# Nanobody design against an OmpA family protein

The target is an OmpA family protein from Flavobacterium soyae, and the sequence used may be a single domain of it. The site comprises a strand near the C-terminus, the N-terminal residues and a neighbouring helix.

Target sequence: MTDIIKYLKNVKNTSVLVAGHSDNVGNRDLNIALAQKRADFSKNYLIKNGIEASRIVTESKGPDEPIGDNMTSEGKASNRRTVITIK

Starting nanobody (VHH): QVQLQESGGGLVQAGGSLRLSCAASGRTDGIAAMAWFRQTPGKEREFVAAINWDLGIILYADSVKGRLTISRGNAKNTVSLQMNVLKPDDTAVYYCAAASARRPLDFEYWGQGTQVTVSS

All structures and binding outcomes here are computed, and none is measured. Numbering is sequential along each chain and follows no antibody scheme. Target residues are labelled as such, and all others belong to the binder.

At the start, Gly56, Ile58 and Tyr60, in and just after CDR2, form backbone hydrogen bonds with the target strand at Thr82 and Ile84. CDR3 residues Leu105, Asp106 and Phe107 lie against the target's N-terminal segment. Each design is made from the best so far, the incumbent, and compared with it. Mutations carry forward only when a design improves on the incumbent.

## The CDR2 strand and CDR3 loop

The first design puts aspartate in place of Gly56 and glutamine in place of Leu105, and it is predicted to bind about as tightly as the incumbent. Gly56 bonds to the backbone of target Thr82, while Leu105 touches target Met1, Thr2 and Tyr45 and bonds to the backbone of target Asp3. The variant cannot be placed reliably, so contacts do not explain the tie.

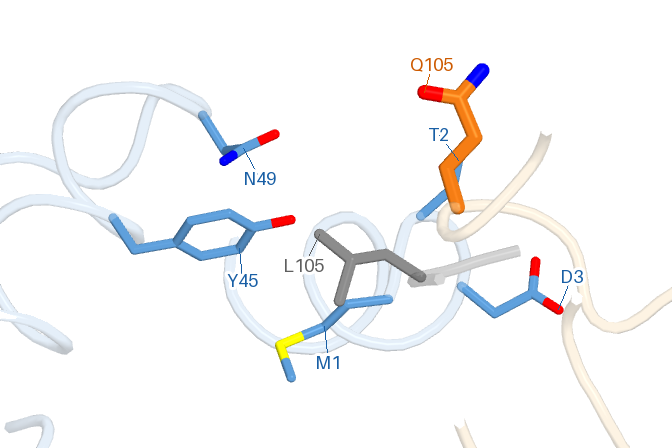
Glutamine in place of Leu105, laid onto the earlier pose, with the old side chain gray, the new one orange and target Met1, Thr2, Asp3, Tyr45 and Asn49 blue. Only one of the repeated predictions is pictured each time, with dashes for its possible hydrogen bonds; some don't hold up in repeat predictions, and the text doesn't count them.

The predicted effect on affinity of threonine in place of Ile58 is detrimental. Ile58 sits in the paired stretch of CDR2, with its side chain against target Arg81 and Val83. The variant has no dependable pose, but a smaller, uncharged polar residue may give up that packing and offer little in return.

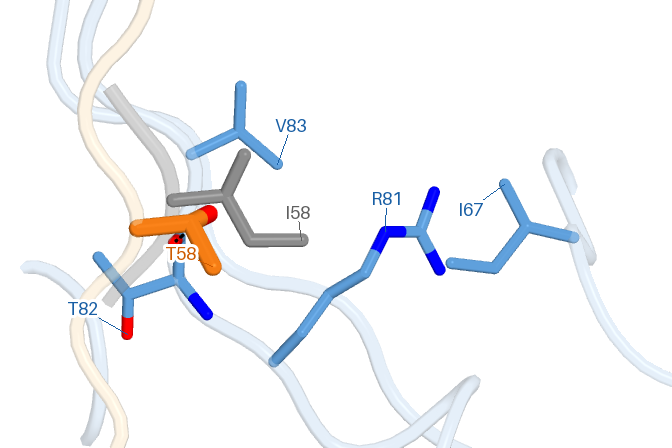
Threonine in place of Ile58, with target Ile67, Arg81, Thr82 and Val83.

With valine in place of Phe107, modelled affinity is retained. The CDR3 ring rests on target Ile4, whereas valine only grazes target Asp3. The aromatic contact seems dispensable in this background.

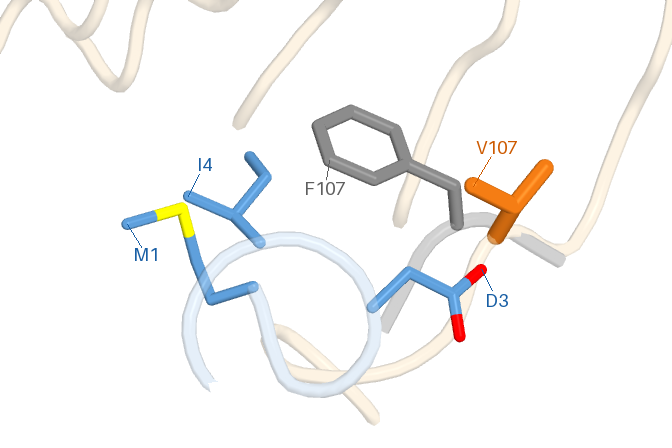
Valine in place of Phe107, with target Met1, Asp3 and Ile4.

Tyrosine in place of Ile57 and phenylalanine in place of Ile58 give a binder expected to be as tight as the incumbent. Position 57 trades target Met1 for target Thr82 and stays on target Ile84. Phe58 keeps the isoleucine's contacts and also reaches target Ile67, while Tyr60 gains a backbone bond to target Ile86. The added contacts bring no evident advantage, and the starting design stays.

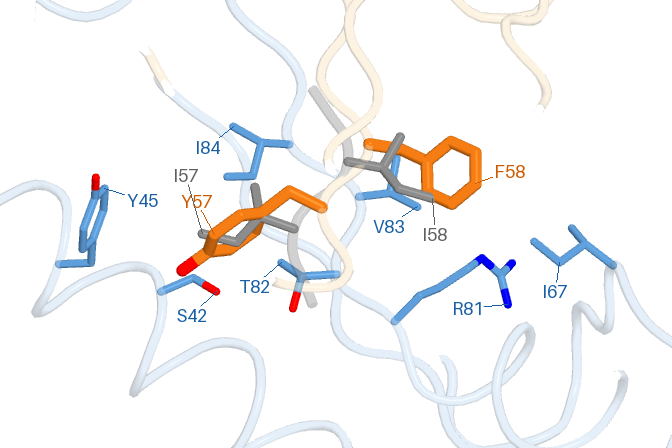
Tyrosine in place of Ile57 and phenylalanine in place of Ile58, with target residues including Ile67, Arg81, Thr82 and Ile84.

## Around target Tyr45 and Ile84

The computed effect on affinity of methionine in place of Ile57 and leucine in place of Pro104 is beneficial. Ile57 touches target Met1 and Ile84, and Pro104 in CDR3 hardly reaches target Met1. Both new side chains settle against target Tyr45 on the helix. Elsewhere, Phe37 meets target Asp3 and the Leu105 backbone bonds to target Thr2. Covering the tyrosine ring with nonpolar groups plausibly helps, though neither mutation can be credited alone. This design becomes the incumbent.

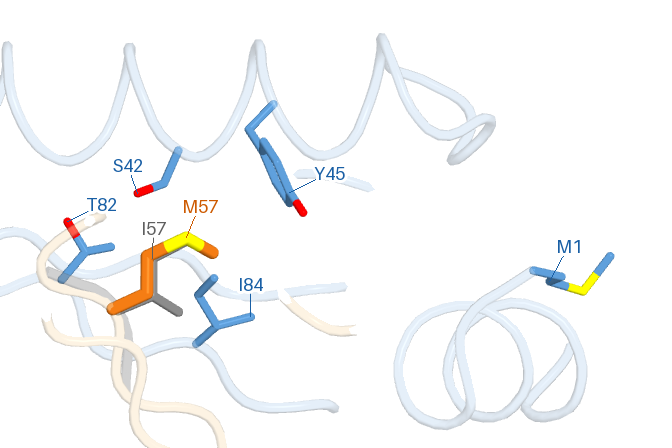
Methionine in place of Ile57, with target Met1, Ser42, Tyr45, Thr82 and Ile84.

With proline in place of Leu59, predicted affinity is greatly diminished. Leu59 lies on target Ile84, between residues that hydrogen-bond to the target strand. No reliable pose emerges for the variant. Proline lacks an amide hydrogen and restricts the backbone, so it probably distorts the paired segment.

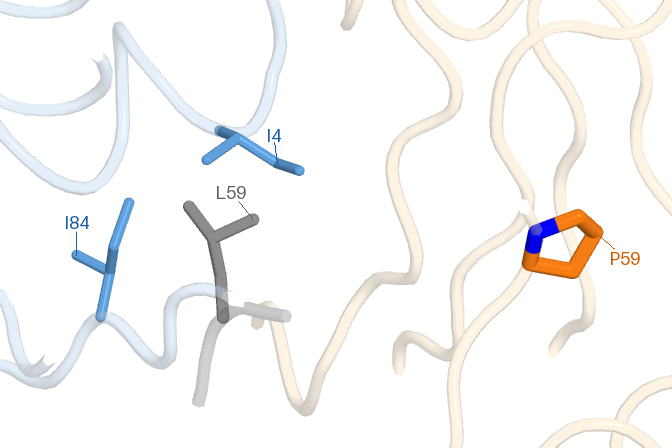
Proline in place of Leu59, laid onto the earlier pose, with target Ile4 and Ile84.

Glycine in place of Asp106 yields a binder modelled to be about as tight as the incumbent. The aspartate contacts target Thr2, while glycine only brushes target Asp3. The pose shifts: among other changes, Leu59 gains target Tyr7 and Ile86, and Leu104 leaves target Tyr45. The gains and losses may offset each other.

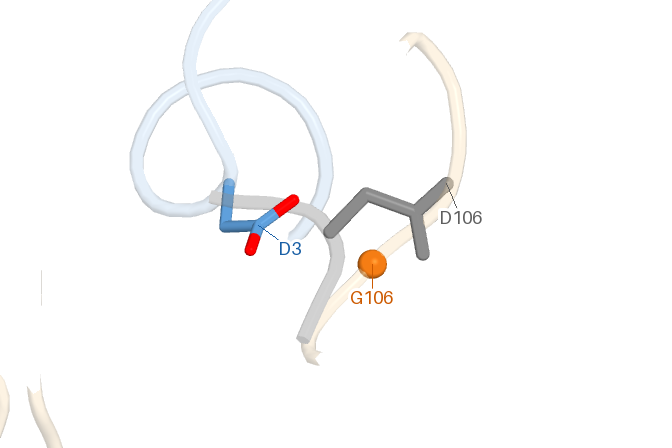
Glycine in place of Asp106 beside target Asp3, with the old binder laid onto the new pose.

The expected effect on affinity of glycine in place of Ile58 and lysine in place of Leu104 is strongly detrimental. The old side chains cover target Arg81 and Val83, and target Tyr45, respectively. The variant's placement is uncertain. Glycine may loosen the strand, and lysine may suit the ring less well than leucine, but their shares cannot be separated.

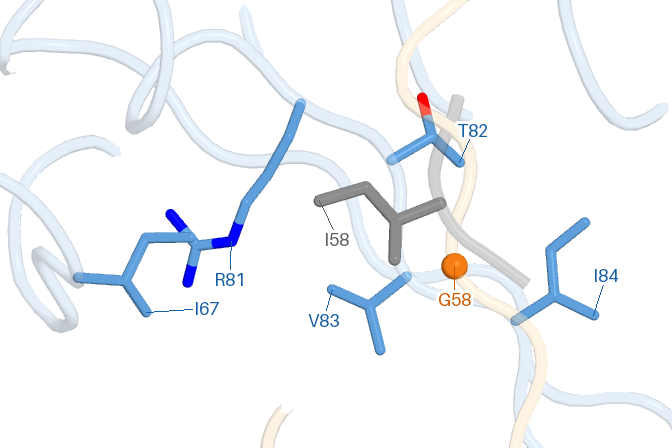
Glycine in place of Ile58, with target Ile67, Arg81, Thr82, Val83 and Ile84.

With tyrosine in place of Ile58 and glycine in place of Leu59, computed affinity is retained. Tyr58 preserves the strand contacts and adds target Ile67, while Gly59 keeps little of leucine's contact with target Ile84. Asp62 gains a salt bridge to target Lys87, but Leu55, Met57 and Leu105 leave target Tyr45. Since the Leu59 side chain can go here, the earlier proline result more likely reflects the backbone.

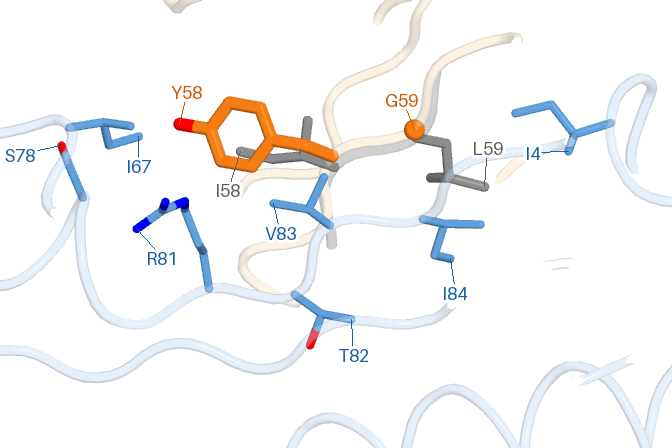
Tyrosine in place of Ile58 and glycine in place of Leu59, with target residues including Ile4, Ile67, Arg81, Val83 and Ile84.

Alanine in place of Leu105 gives a binder predicted to be as tight as the incumbent. Leucine lies against target Thr2, Ile4 and Tyr45 and bonds through its backbone to target Thr2. In a shifted pose, alanine gives up the packing but has a backbone bond to target Asp3. A main-chain attachment may therefore matter more here than leucine's bulk.

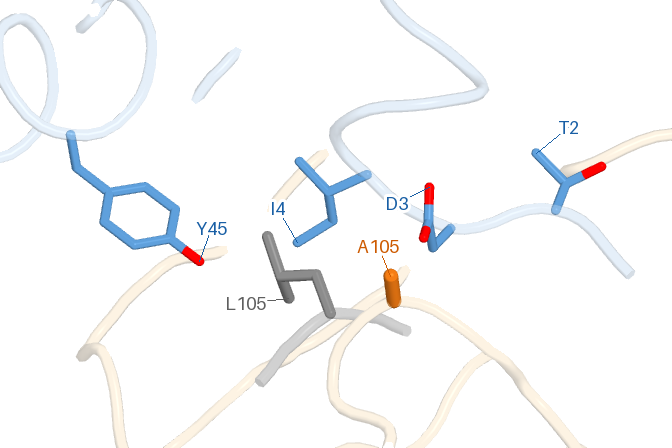
Alanine in place of Leu105, with target Thr2, Asp3, Ile4 and Tyr45.

## Target Arg81 and the N-terminal segment

The modelled effect on affinity of aspartate in place of Ile58 is beneficial. Aspartate keeps the backbone bonds to target Thr82 and Ile84 and the contact with target Val83. Where isoleucine merely leans on target Arg81, the carboxylate forms a salt bridge. That charge pairing, which threonine cannot supply, probably outweighs contacts lost elsewhere with target Thr2, Asp3 and Tyr7. Asp58 joins Met57 and Leu104 in the incumbent.

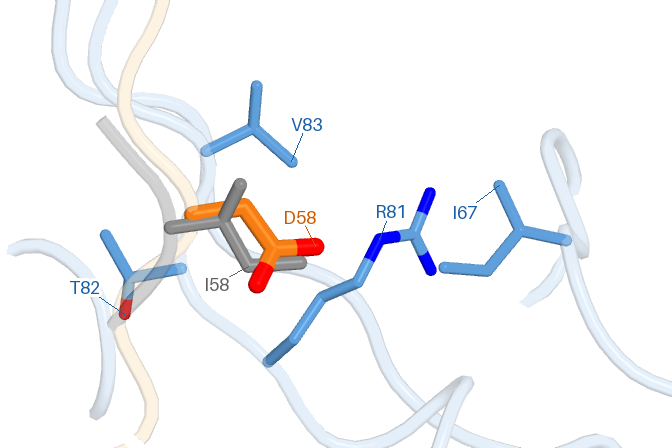
Aspartate in place of Ile58, with target Ile67, Arg81, Thr82 and Val83.

With valine in place of Leu105, predicted affinity is diminished. In this incumbent, leucine both touches target Ile4 and bonds to its backbone. Valine does neither and only skims target Asp3, while Leu104 loses target Tyr45. Because alanine is tolerated in the earlier background, valine's branching next to the backbone is a likelier cause than size alone.

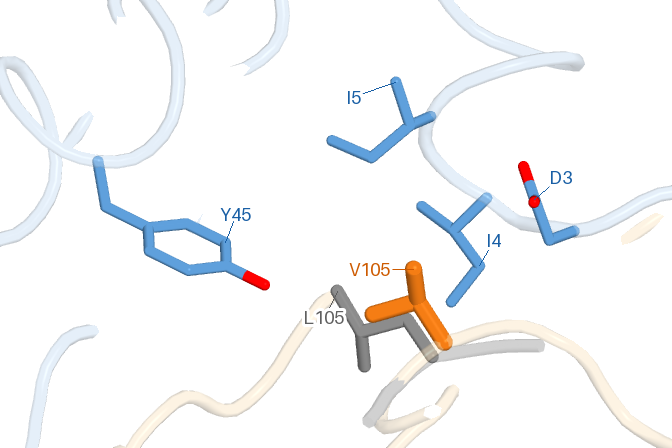
Valine in place of Leu105, with target Asp3, Ile4, Ile5 and Tyr45.

Glutamine in place of Met57 and phenylalanine in place of Asp58 produce a binder expected to be looser than the incumbent. Methionine's packing against target Ser42, Tyr45 and Ile84 gives way to a hydrogen bond with target Ser42. Phe58 keeps the strand pairing and reaches target Ile67, but cannot form the salt bridge to target Arg81. Either loss could account for the decline.

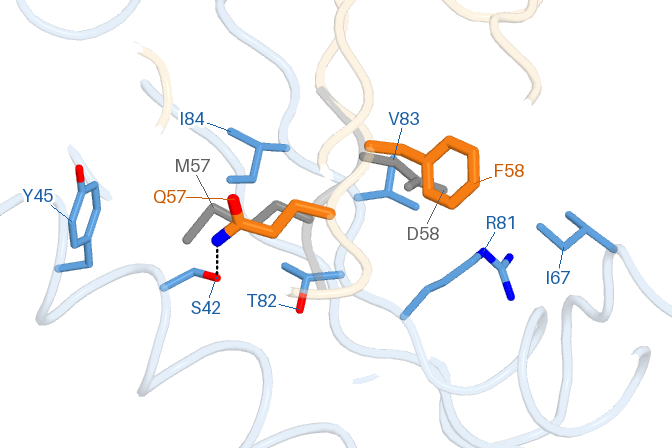
Glutamine in place of Met57 and phenylalanine in place of Asp58, with target residues including Ser42, Tyr45, Ile67 and Arg81.

The computed effect on affinity of phenylalanine in place of Leu105 and arginine in place of Glu108 is strongly beneficial. Phe105 keeps leucine's backbone bond and packing with target Ile4 and extends to target Ile5, while framework Phe37 gains target Thr2. Position 108 in CDR3 has no persistent target contact before or after. A broad ring over neighbouring isoleucines is a plausible explanation, but the charge reversal may also contribute indirectly. Both mutations enter the incumbent.

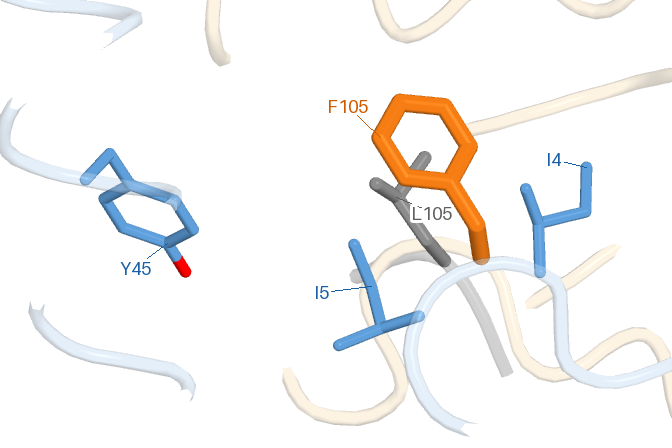
Phenylalanine in place of Leu105, with target Ile4, Ile5 and Tyr45.

## The strand and the loops around the interface

With isoleucine in place of Asp58 and alanine in place of Arg102, modelled affinity is diminished. Isoleucine maintains the strand bonds but loses the salt bridge to target Arg81, and Phe105 slips off target Ile5. Neither arginine nor alanine at CDR3 position 102 stays in touch with the target, so the visible losses lie at positions 58 and 105.

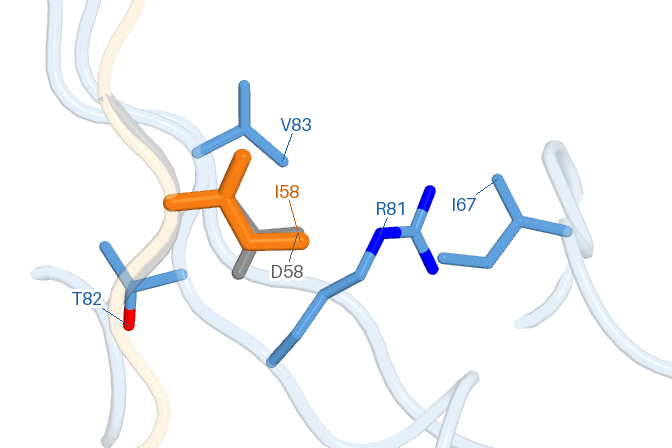
Isoleucine in place of Asp58, with target Ile67, Arg81, Thr82 and Val83.

Glycine in place of Ala33 and valine in place of Phe105 give a binder predicted to be far looser than the incumbent. Valine still touches target Ile4 and Ile5, but the backbone bond to target Ile4 disappears, as does that between Phe107 and target Thr2. This again suggests that valine disturbs CDR3 pairing. Position 33 in CDR1 makes no lasting target contact, although glycine there could add unhelpful flexibility.

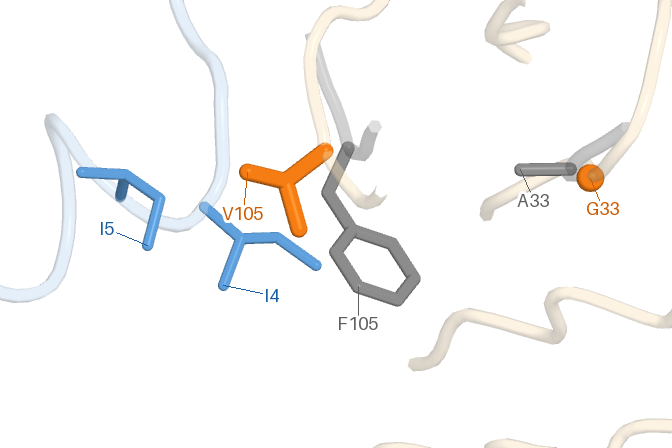
Valine in place of Phe105 and glycine in place of Ala33, with target Ile4 and Ile5.

The expected effect on affinity of alanine in place of Arg102 and aspartate in place of Arg103 is strongly detrimental. Neither CDR3 position engages the target steadily before or after, so the contacts do not explain the result. A change in loop shape or overall charge is possible.

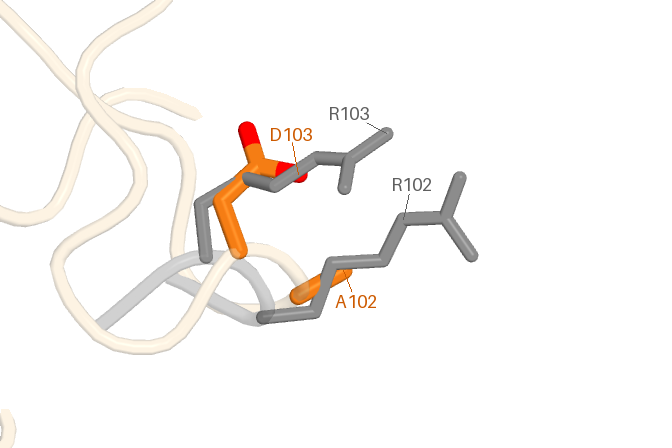
Alanine in place of Arg102 and aspartate in place of Arg103, with no target residue near enough to draw.

With isoleucine in place of Asp58 as the sole mutation, computed affinity is diminished. The backbone bonds and the contact with target Val83 persist, while the salt bridge to target Arg81 goes. This isolates the value of the aspartate. The decline resembles that of the design that also has alanine in place of Arg102, hinting that the alanine costs little and that position 103 is the more sensitive one.

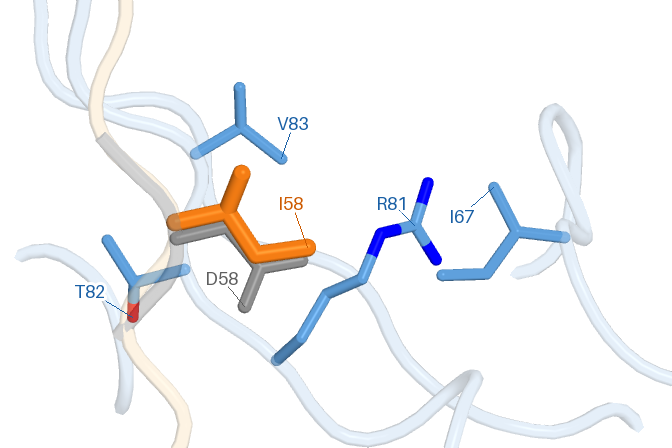
Isoleucine in place of Asp58, beside target Ile67, Arg81, Thr82 and Val83.

Isoleucine in place of Asp58 together with valine in place of Phe105 yields a binder modelled to be far looser than the incumbent. The salt bridge to target Arg81 becomes simple packing. Val105 touches target Thr2 instead of target Ile4 and Ile5, and loses its backbone bond. Phe47, Tyr60 and Asp62 also let go of target Ile86, suggesting that the paired mutations unsettle the wider interface.

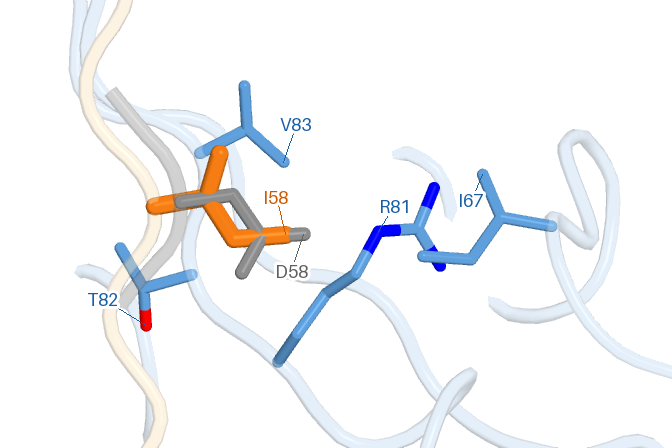
Isoleucine in place of Asp58, shown with target Ile67, Arg81, Thr82 and Val83.

## The whole interface

The best design overall has methionine in place of Ile57, aspartate in place of Ile58, leucine in place of Pro104, phenylalanine in place of Leu105 and arginine in place of Glu108. It is predicted to bind far better than the start, and its interface is modelled with confidence.

Final sequence: QVQLQESGGGLVQAGGSLRLSCAASGRTDGIAAMAWFRQTPGKEREFVAAINWDLGMDLYADSVKGRLTISRGNAKNTVSLQMNVLKPDDTAVYYCAAASARRLFDFRYWGQGTQVTVSS

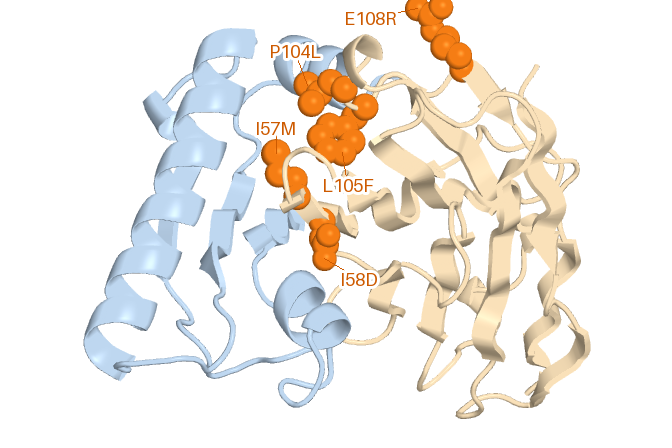
The final complex, with the target pale blue, the binder pale orange and side chains that differ from the start as orange spheres.

The predictions favor a binder that pairs its backbone with both ends of the target sequence. Gly56, Asp58, Tyr60 and Asp62 run along target Thr82, Ile84 and Ile86, while Phe105 and Phe107 bond to target Ile4 and Thr2. The best-supported side-chain preference is aspartate at position 58, opposite target Arg81. The models also favor nonpolar residues at 57 and 104, near target Ser42 and Tyr45, and phenylalanine at 105 over target Ile4 and Ile5, accompanied by Arg108. These latter preferences rest on paired mutations.

The predictions argue against proline at 59, threonine or probably glycine at 58, and valine at 105. Aromatic bulk at 58 adds contact without an evident gain. They also favor keeping the CDR3 arginines, probably Arg103 above all, even though these make no steady contact with the target.